# Designing a minibinder for an acidic helix and its neighboring loop

The site on this divalent cation tolerance protein from Desulfocapsaceae posed a mixed chemical problem. Along one helix, negatively charged glutamates lay beside a nonpolar patch of alanine and leucine, and the following loop carried proline, tyrosine and aspartate. A binder had to cover the greasy surface while accommodating acidic groups that are costly to remove from water.

Every complex described here was modeled, so the structures and binding outcomes are predictions rather than measurements.

Target sequence: MEEPILISTTFERQEHAEELANSLLKRRLVACAQIQGPIKSMYWWKDSIAESVEFVLTVKTFGELYSEVEATVLAEHPYDVPEIIAEPIVHVSAGYLAWMQGEIRG

Starting binder sequence: PPPKETVEDWSPADRALDKELARKAFAQSRRGELDPAAMEAEIRRRTRGSNPRVLAKLLYIVAALERAQAIRRARERGLGRGRSRSR

Computed backbone of the complex, before any changes:
């Protein structure tokens, strides 16, 4: 029912990551938002390897909220096709899990 | 993956339309009233002549909202017994 998950997406600017993090937190869609960066992103683009500097937003939430988080990210992200990837949290301490559940009021 | 385009590069009219239709779809979904086929039809009609990426983005949003609405409805049905105890 409520498997804990991480969802990550990336941004060109830290301010954009902060804005989306704030929106997700205020909606109680996620319990935690962490922003890392700057990072170097390297990727294939038109038969060449391109590079950019980005910031990663990682949020902690539950699987049944994934689609609502996805919709929110799609609507509010400055990229028209943002990276949105979910990963399972395979283990989590009981106290931390209880805290996550408490902050995400259904 | 890097974007080829940001929404900031869209015309003011396209950005406004994107926001309006997304907000409408979100409001309907929160009320459990989102009809995905009807919303898709409205989006296709109103984004004719817009940058085609506007339509694509909005359709992805509607699909995600449809799934979110279905999950909320299923959870509310499982919890609805507790709410009806006030009868």
């Amino acid at each position: 029912m409520e498997e804990p998950i991480l969802i990550s997406t990336t941004f060109e600017r830290q301010e954009h990551a902060e804005e989306l993090a704030n929106s997700l937190l205020k909606r109680r869609l996620v319990a935690c938002a962490q922003i890392q960066g700057p990072i170097k992103s390297m990727y294939w683009w038109k038969d060449s390897i391109a590079e950019s500097v980005e910031f990663v937003l990682t949020v902690k939430t539950f699987g049944e909220l994934y689609s609502e988080v996805e919709a929110t990210v799609l609507a509010e992200h400055p990229y028209d096709v943002p990276e949105i990837i979910a990963e399972p949290i395979v283990h989590v301490s009981a106290g931390y899990l209880a805290w996550m559940q408490g902050e995400i009021r259904g | 993956p890097p974007p080829k385009e940001t929404v900031e590069d869209w015309s003011p009219a396209d950005r406004a339309l994107d926001k309006e239709l997304a907000r409408k779809a979100f409001a309907q979904s929160r009320r459990g009233e989102l009809d995905p086929a009807a919303m898709e039809a409205e989006i296709r009609r109103r984004t004719r002549g817009s940058n085609p990426r506007v339509l694509a983005k909005l359709l992805y949003i509607v699909a995600a909202l449809e799934r979110a609405q279905a999950i909320r409805r299923a959870r509310e049905r499982g919890l609805g017994r507790g709410r009806s105890r006030s009868r």

The 87-residue binder laid its third helix along the target helix spanning E64 to A75, with its first helix alongside. Its N-terminal loop ran past target P78 and D80. A script chose the mutations, and each variant was built on and compared with the best design so far, the current lead.

## 1. Y to R at position 60

Binder Y60, in the third helix, only grazed target L74. With arginine there, the variant ranked better and became the current lead.

R60 formed a salt bridge with target D80 and a hydrogen bond to its backbone. A long, positive side chain reaching an acidic loop probably explained the gain, although the binder's N-terminus also shifted, with P3 replacing K4 against target W45.

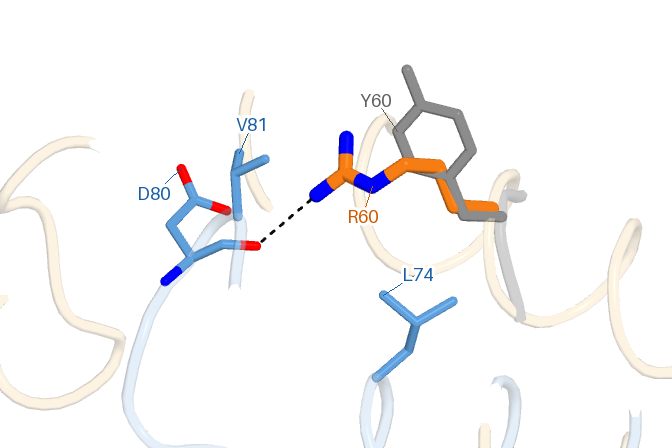
Y to R at position 60, with the old side chain in gray, the new one in orange, and target L74, D80 and V81 in blue. These views use one predicted model apiece and draw its polar contacts as dashes; only those that persist from model to model count as bonds in the text.

## 2. S to G at position 84 and S to R at position 86

Both serines sat in the binder's C-terminal tail, without lasting contact with the target. The double mutation ranked about the same, and the lead was kept.

Neither G84 nor R86 found a steady partner. Even against an acidic site, extra positive charge seemed to offer little when it had nothing to pair with.

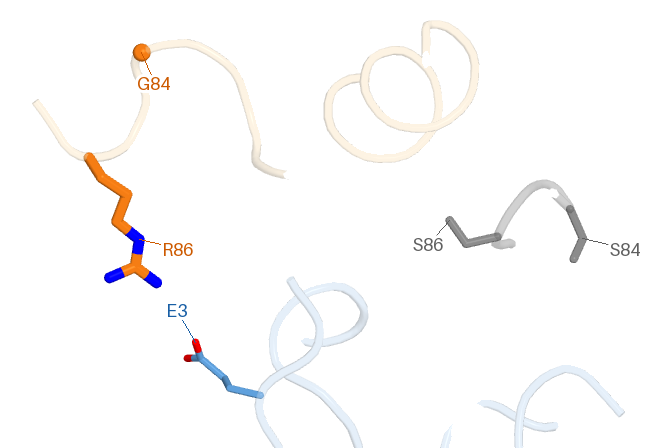
S to G at position 84 and S to R at position 86, with target E3 and the old binder overlaid on the new pose.

## 3. R to M at position 87

R87, the binder's last residue, had no stable contact with the target. Methionine left the ranking essentially unchanged and was not carried forward.

M87 was just as unengaged. Some contacts shifted elsewhere, mostly at the binder's N-terminus, but the tip of the tail appeared to matter little.

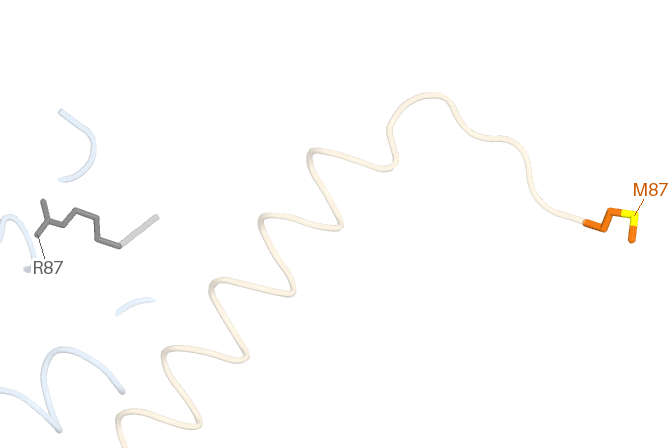
R to M at position 87, with the old binder overlaid on the new pose and no target residue near enough to draw.

## 4. P to H at position 1 and F to S at position 26

Binder P1 rested against target S41 and Y43, while F26, in the binder's first helix, covered target A71, T72 and A75. This variant ranked worse and was set aside.

Neither replacement kept a steady contact. Removing a phenyl ring from a largely nonpolar patch was a plausible cause, but the two mutations came together, so their effects could not be separated.

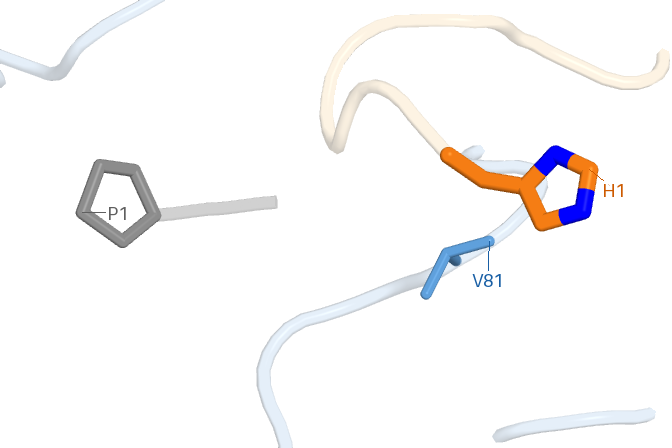
P to H at position 1, with target V81 and the old binder overlaid on the new pose.

## 5. S to F at position 29

Binder S29 lay about one helical turn from F26 and made no consistent contact with the target. Phenylalanine ranked better, joining R60 in the current lead.

The new ring lay against target E68. Glutamate has nonpolar methylene groups beneath its charged tip, and the larger side chain may have buried surface there that serine could not reach.

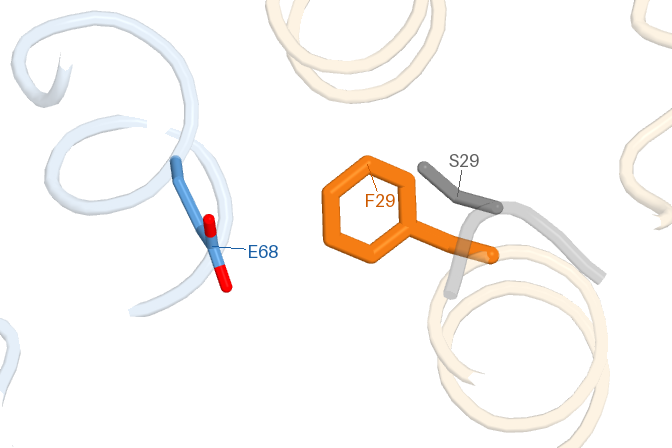
S to F at position 29, beside target E68.

## 6. V to T at position 7

In the binder's N-terminal loop, V7 leaned on target P78, and their backbones shared a hydrogen bond. The threonine variant ranked level with the lead, so valine stayed.

T7 preserved the backbone bond but lost the packing. Threonine is branched like valine and similar in size, which may have been enough to maintain the loop's shape.

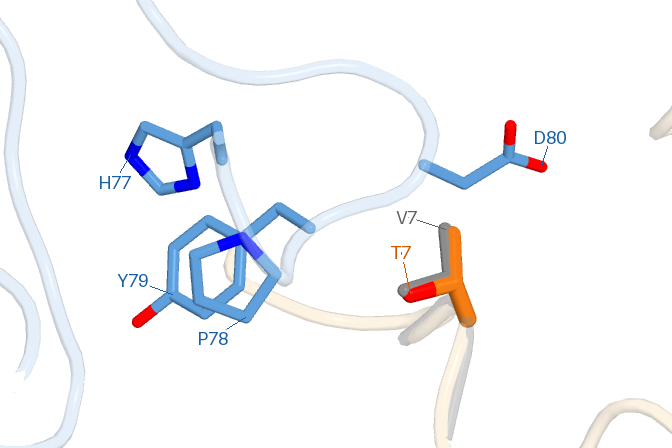
V to T at position 7, with target H77, P78, Y79 and D80.

## 7. F to W at position 26

Here the binder's F26, which sat over target A71, T72 and A75, was mutated alone. Tryptophan ranked far worse and was discarded.

W26 contacted target E68, A71 and T72 but no longer A75. The larger ring apparently could not settle where phenylalanine had. Binder R30 also lost its potentially repulsive proximity to target R27, but that did not rescue the variant.

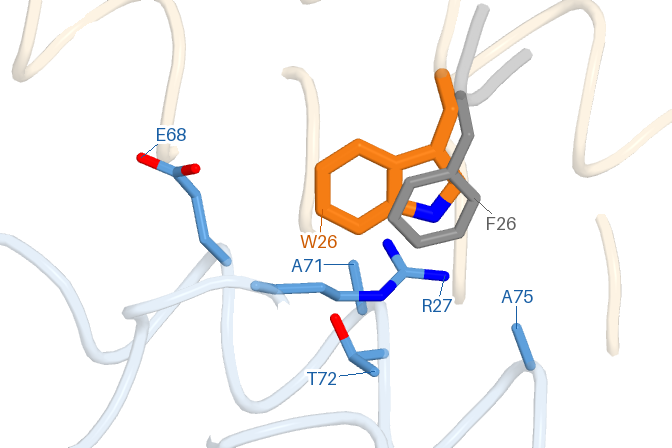
F to W at position 26, with target R27, E68, A71, T72 and A75.

## 8. R to Y at position 67

From the binder's third helix, R67 made a hydrogen bond to target S67 and a salt bridge with target E70. Swapping in tyrosine gave a variant that ranked worse, leaving the lead in place.

Y67 pressed against target S67 but reproduced neither polar interaction. Aromatic packing was probably poor compensation for a charge pair and a hydrogen bond.

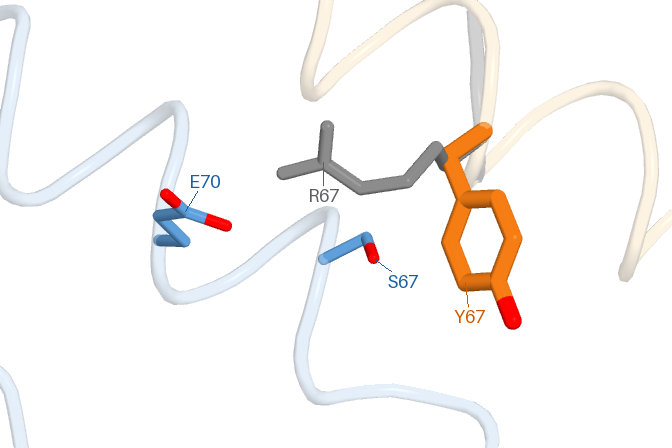
R to Y at position 67, facing target S67 and E70.

## 9. P to N at position 1 and T to S at position 6

In the current lead, binder P1 lay against target Y43, and binder T6 brushed target P78, Y79 and D80. The pair of mutations ranked better, and both were carried forward.

The new residues made only faint contact, N1 with target Y43 and S6 with target P78. Nearby, however, binder E5 gained a backbone hydrogen bond to target D80. The loop may have settled more favorably, though neither mutation could be credited alone.

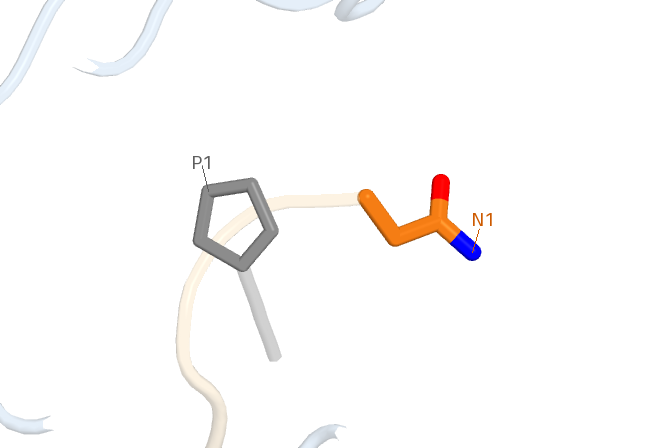
P to N at position 1, with the old binder overlaid on the new pose and no target residue within drawing range.

## 10. E to R at position 5

Binder E5 used its backbone to hydrogen-bond with target D80, while their negative side chains sat close together. Reversing the charge made no real difference to the ranking, and E5 was retained.

R5 kept the bond between the backbones and removed the like-charge pairing, but it lost the recently gained hydrogen bond and formed no salt bridge. These effects may have canceled, or the position may have worked mainly through its backbone.

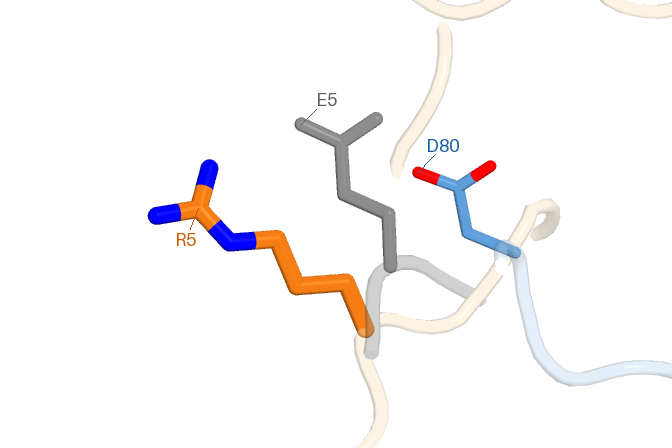
E to R at position 5, next to target D80.

## 11. E to L at position 5 and R to E at position 75

Binder E5 was bonded through its backbone to target D80, while binder R75, far along the third helix, lay against target E64 in a salt bridge. Together the mutations ranked worse, and neither was kept.

L5 retained only the bond between the backbones, and binder E75 now put a negative charge beside target E64. That repulsion was a likely contributor, although a cost from the leucine could not be excluded.

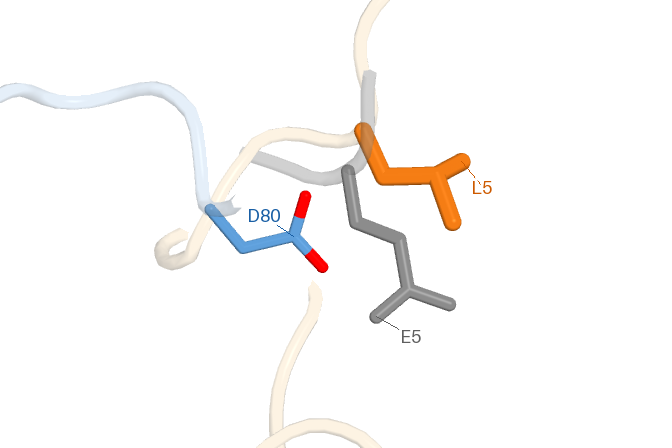
E to L at position 5, next to target D80.

## 12. R to V at position 75

This variant changed only binder R75, the salt-bridge partner of target E64. It ranked about the same as the lead, which kept its arginine.

V75 scarcely reached target E64, so the salt bridge appeared dispensable. Read alongside variant 11, this suggested that losing an attraction here was easier to tolerate than introducing a repulsion.

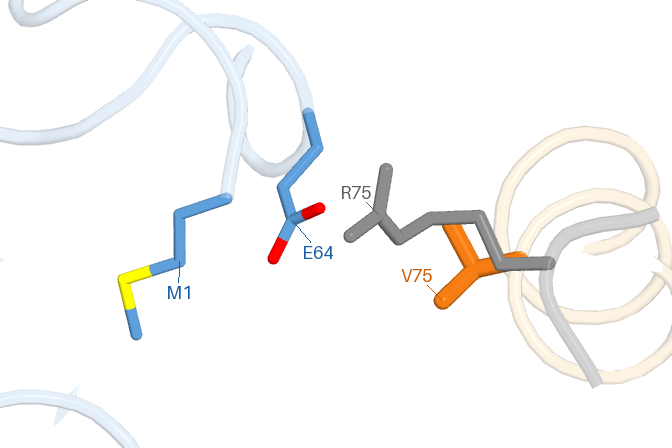
R to V at position 75, with target M1 and E64.

## 13. F to Q at position 26

Glutamine replaced the binder ring that covered target A71, T72 and A75. The result ranked worse, so F26 remained.

Q26 only skimmed those residues, along with target R27 and E76. Elsewhere, binder K57 gained a hydrogen bond to the backbone of target L74, and binder E5 lost one to target D80. Taken with serine and tryptophan, glutamine suggested that the patch favored both the nonpolar character and the particular size of phenylalanine.

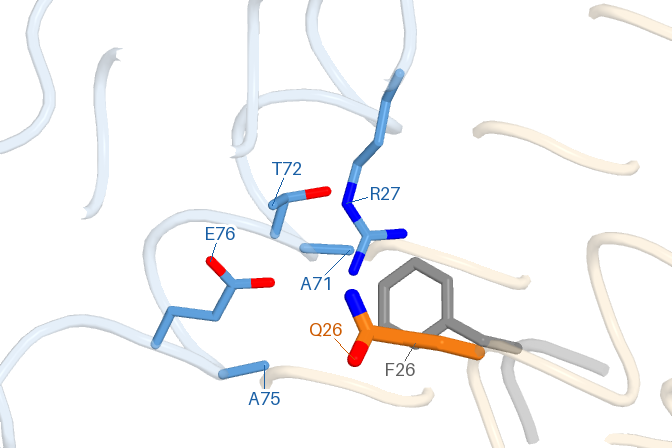
F to Q at position 26, with target R27, A71, T72, A75 and E76.

## 14. A to Y at position 64

Binder A64 sat in the middle of the third helix's contact face, against target E70 and A71. The tyrosine variant ranked far worse and was dropped.

The modeled complex was too uncertain for its contacts to be interpreted. Most likely, helices close enough to meet through a methyl group had no room for an aromatic ring between them.

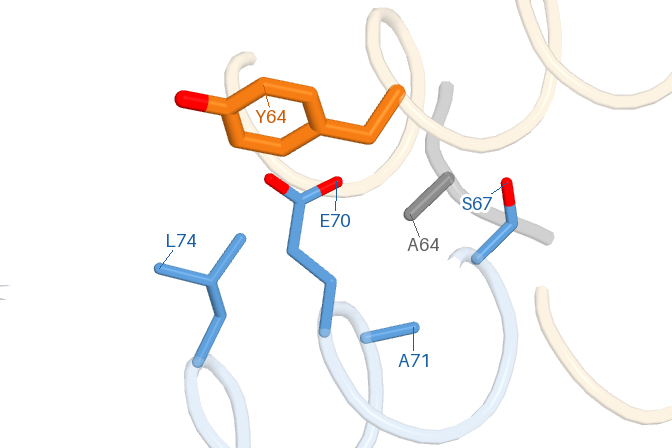
A to Y at position 64, with target S67, E70, A71 and L74.

## 15. V to L at position 7

In the current lead, binder V7 touched target P78 and D80 and shared a backbone hydrogen bond with P78. Leucine, one carbon larger, ranked worse and was not adopted.

L7 kept those contacts and added target Y79. Binder K4 reached target Y43, and binder R60 regained a salt bridge with target D80 that had lapsed in the lead, while binder E5 lost a backbone hydrogen bond to D80. These mostly added contacts did not readily explain the decline.

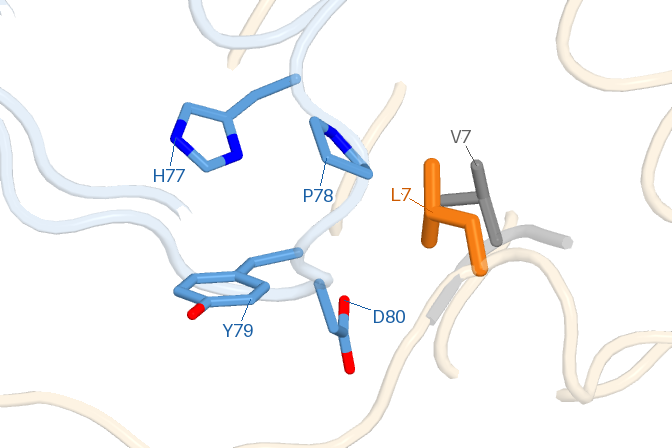
V to L at position 7, with target H77, P78, Y79 and D80.

## 16. R to E at position 53

Early in the third helix, binder R53 rested on target D80 and formed a salt bridge with it. With the charge reversed, the design ranked worse, and arginine stayed.

E53 placed one carboxylate near another, probably turning attraction into repulsion. New hydrogen bonds from binder N1 to target T10 and E83 did not make up the difference.

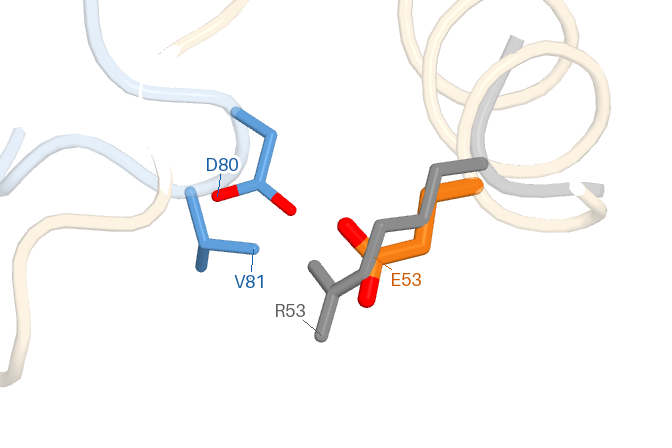
R to E at position 53, with target D80 and V81.

## 17. A to T at position 68

Binder A68, one turn beyond A64, nestled against target S67 and E68. Threonine ranked far worse, and the lead was unchanged.

T68 still touched target E68 and formed a hydrogen bond to its backbone, but lost contact with target S67. As at binder position 64, space seemed to be the limit: even a small branched side chain may have disturbed the fit between the helices.

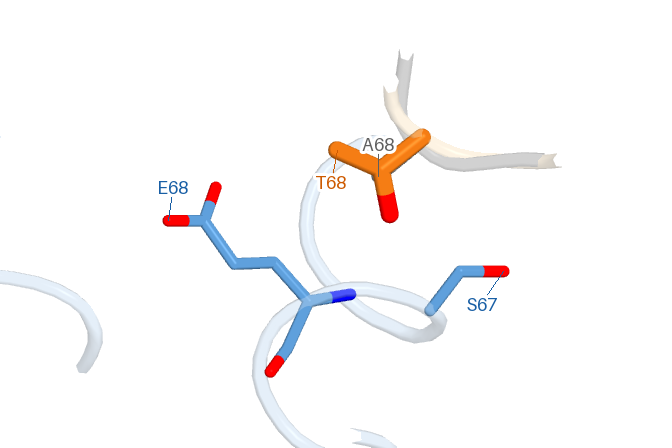
A to T at position 68, facing target S67 and E68.

## The final design

The best design was variant 9, which ranked far better than the start and had a confidently predicted interface. It carried four mutations: P to N at position 1, T to S at position 6, S to F at position 29 and Y to R at position 60.

Final binder sequence: NPPKESVEDWSPADRALDKELARKAFAQFRRGELDPAAMEAEIRRRTRGSNPRVLAKLLRIVAALERAQAIRRARERGLGRGRSRSR

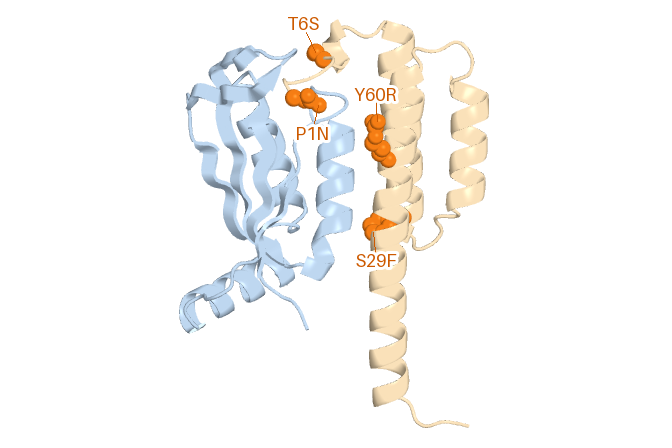
The whole final complex, with the target in pale blue, the binder in pale orange and the side chains that differ from the start as orange spheres.

## What this target wants from a binder

The predictions favored a close, nonpolar fit along the target helix. Alanine suited binder positions 64 and 68, where the larger replacements ranked far worse. Phenylalanine at position 26 covered target A71, T72 and A75, outranking both a bulkier ring and a polar side chain, and another phenylalanine at position 29 extended the contact to target E68. Binder I61 and L65 completed this core but were never varied.

Around the core, the predictions favored arginines facing particular acids: binder R53 with target D80, and binder R67 with target E70. Arginine also helped at position 60, although its salt bridge was not a steady feature of the final model. Binder R72 paired with target E68 but went untested, while position 75 tolerated a neutral valine.

The binder's N-terminal loop met target P78 and D80 through backbone hydrogen bonds at positions 7 and 5. Valine or threonine suited position 7 better than leucine, and N1 with S6 was favored as a pair. Mutations in the C-terminal tail made little difference.

The changes to avoid, by these predictions, were added bulk where the helices met, a polar or oversized residue at position 26, loss of the charge pair at position 67, and an acidic side chain at position 53 or, less certainly, 75.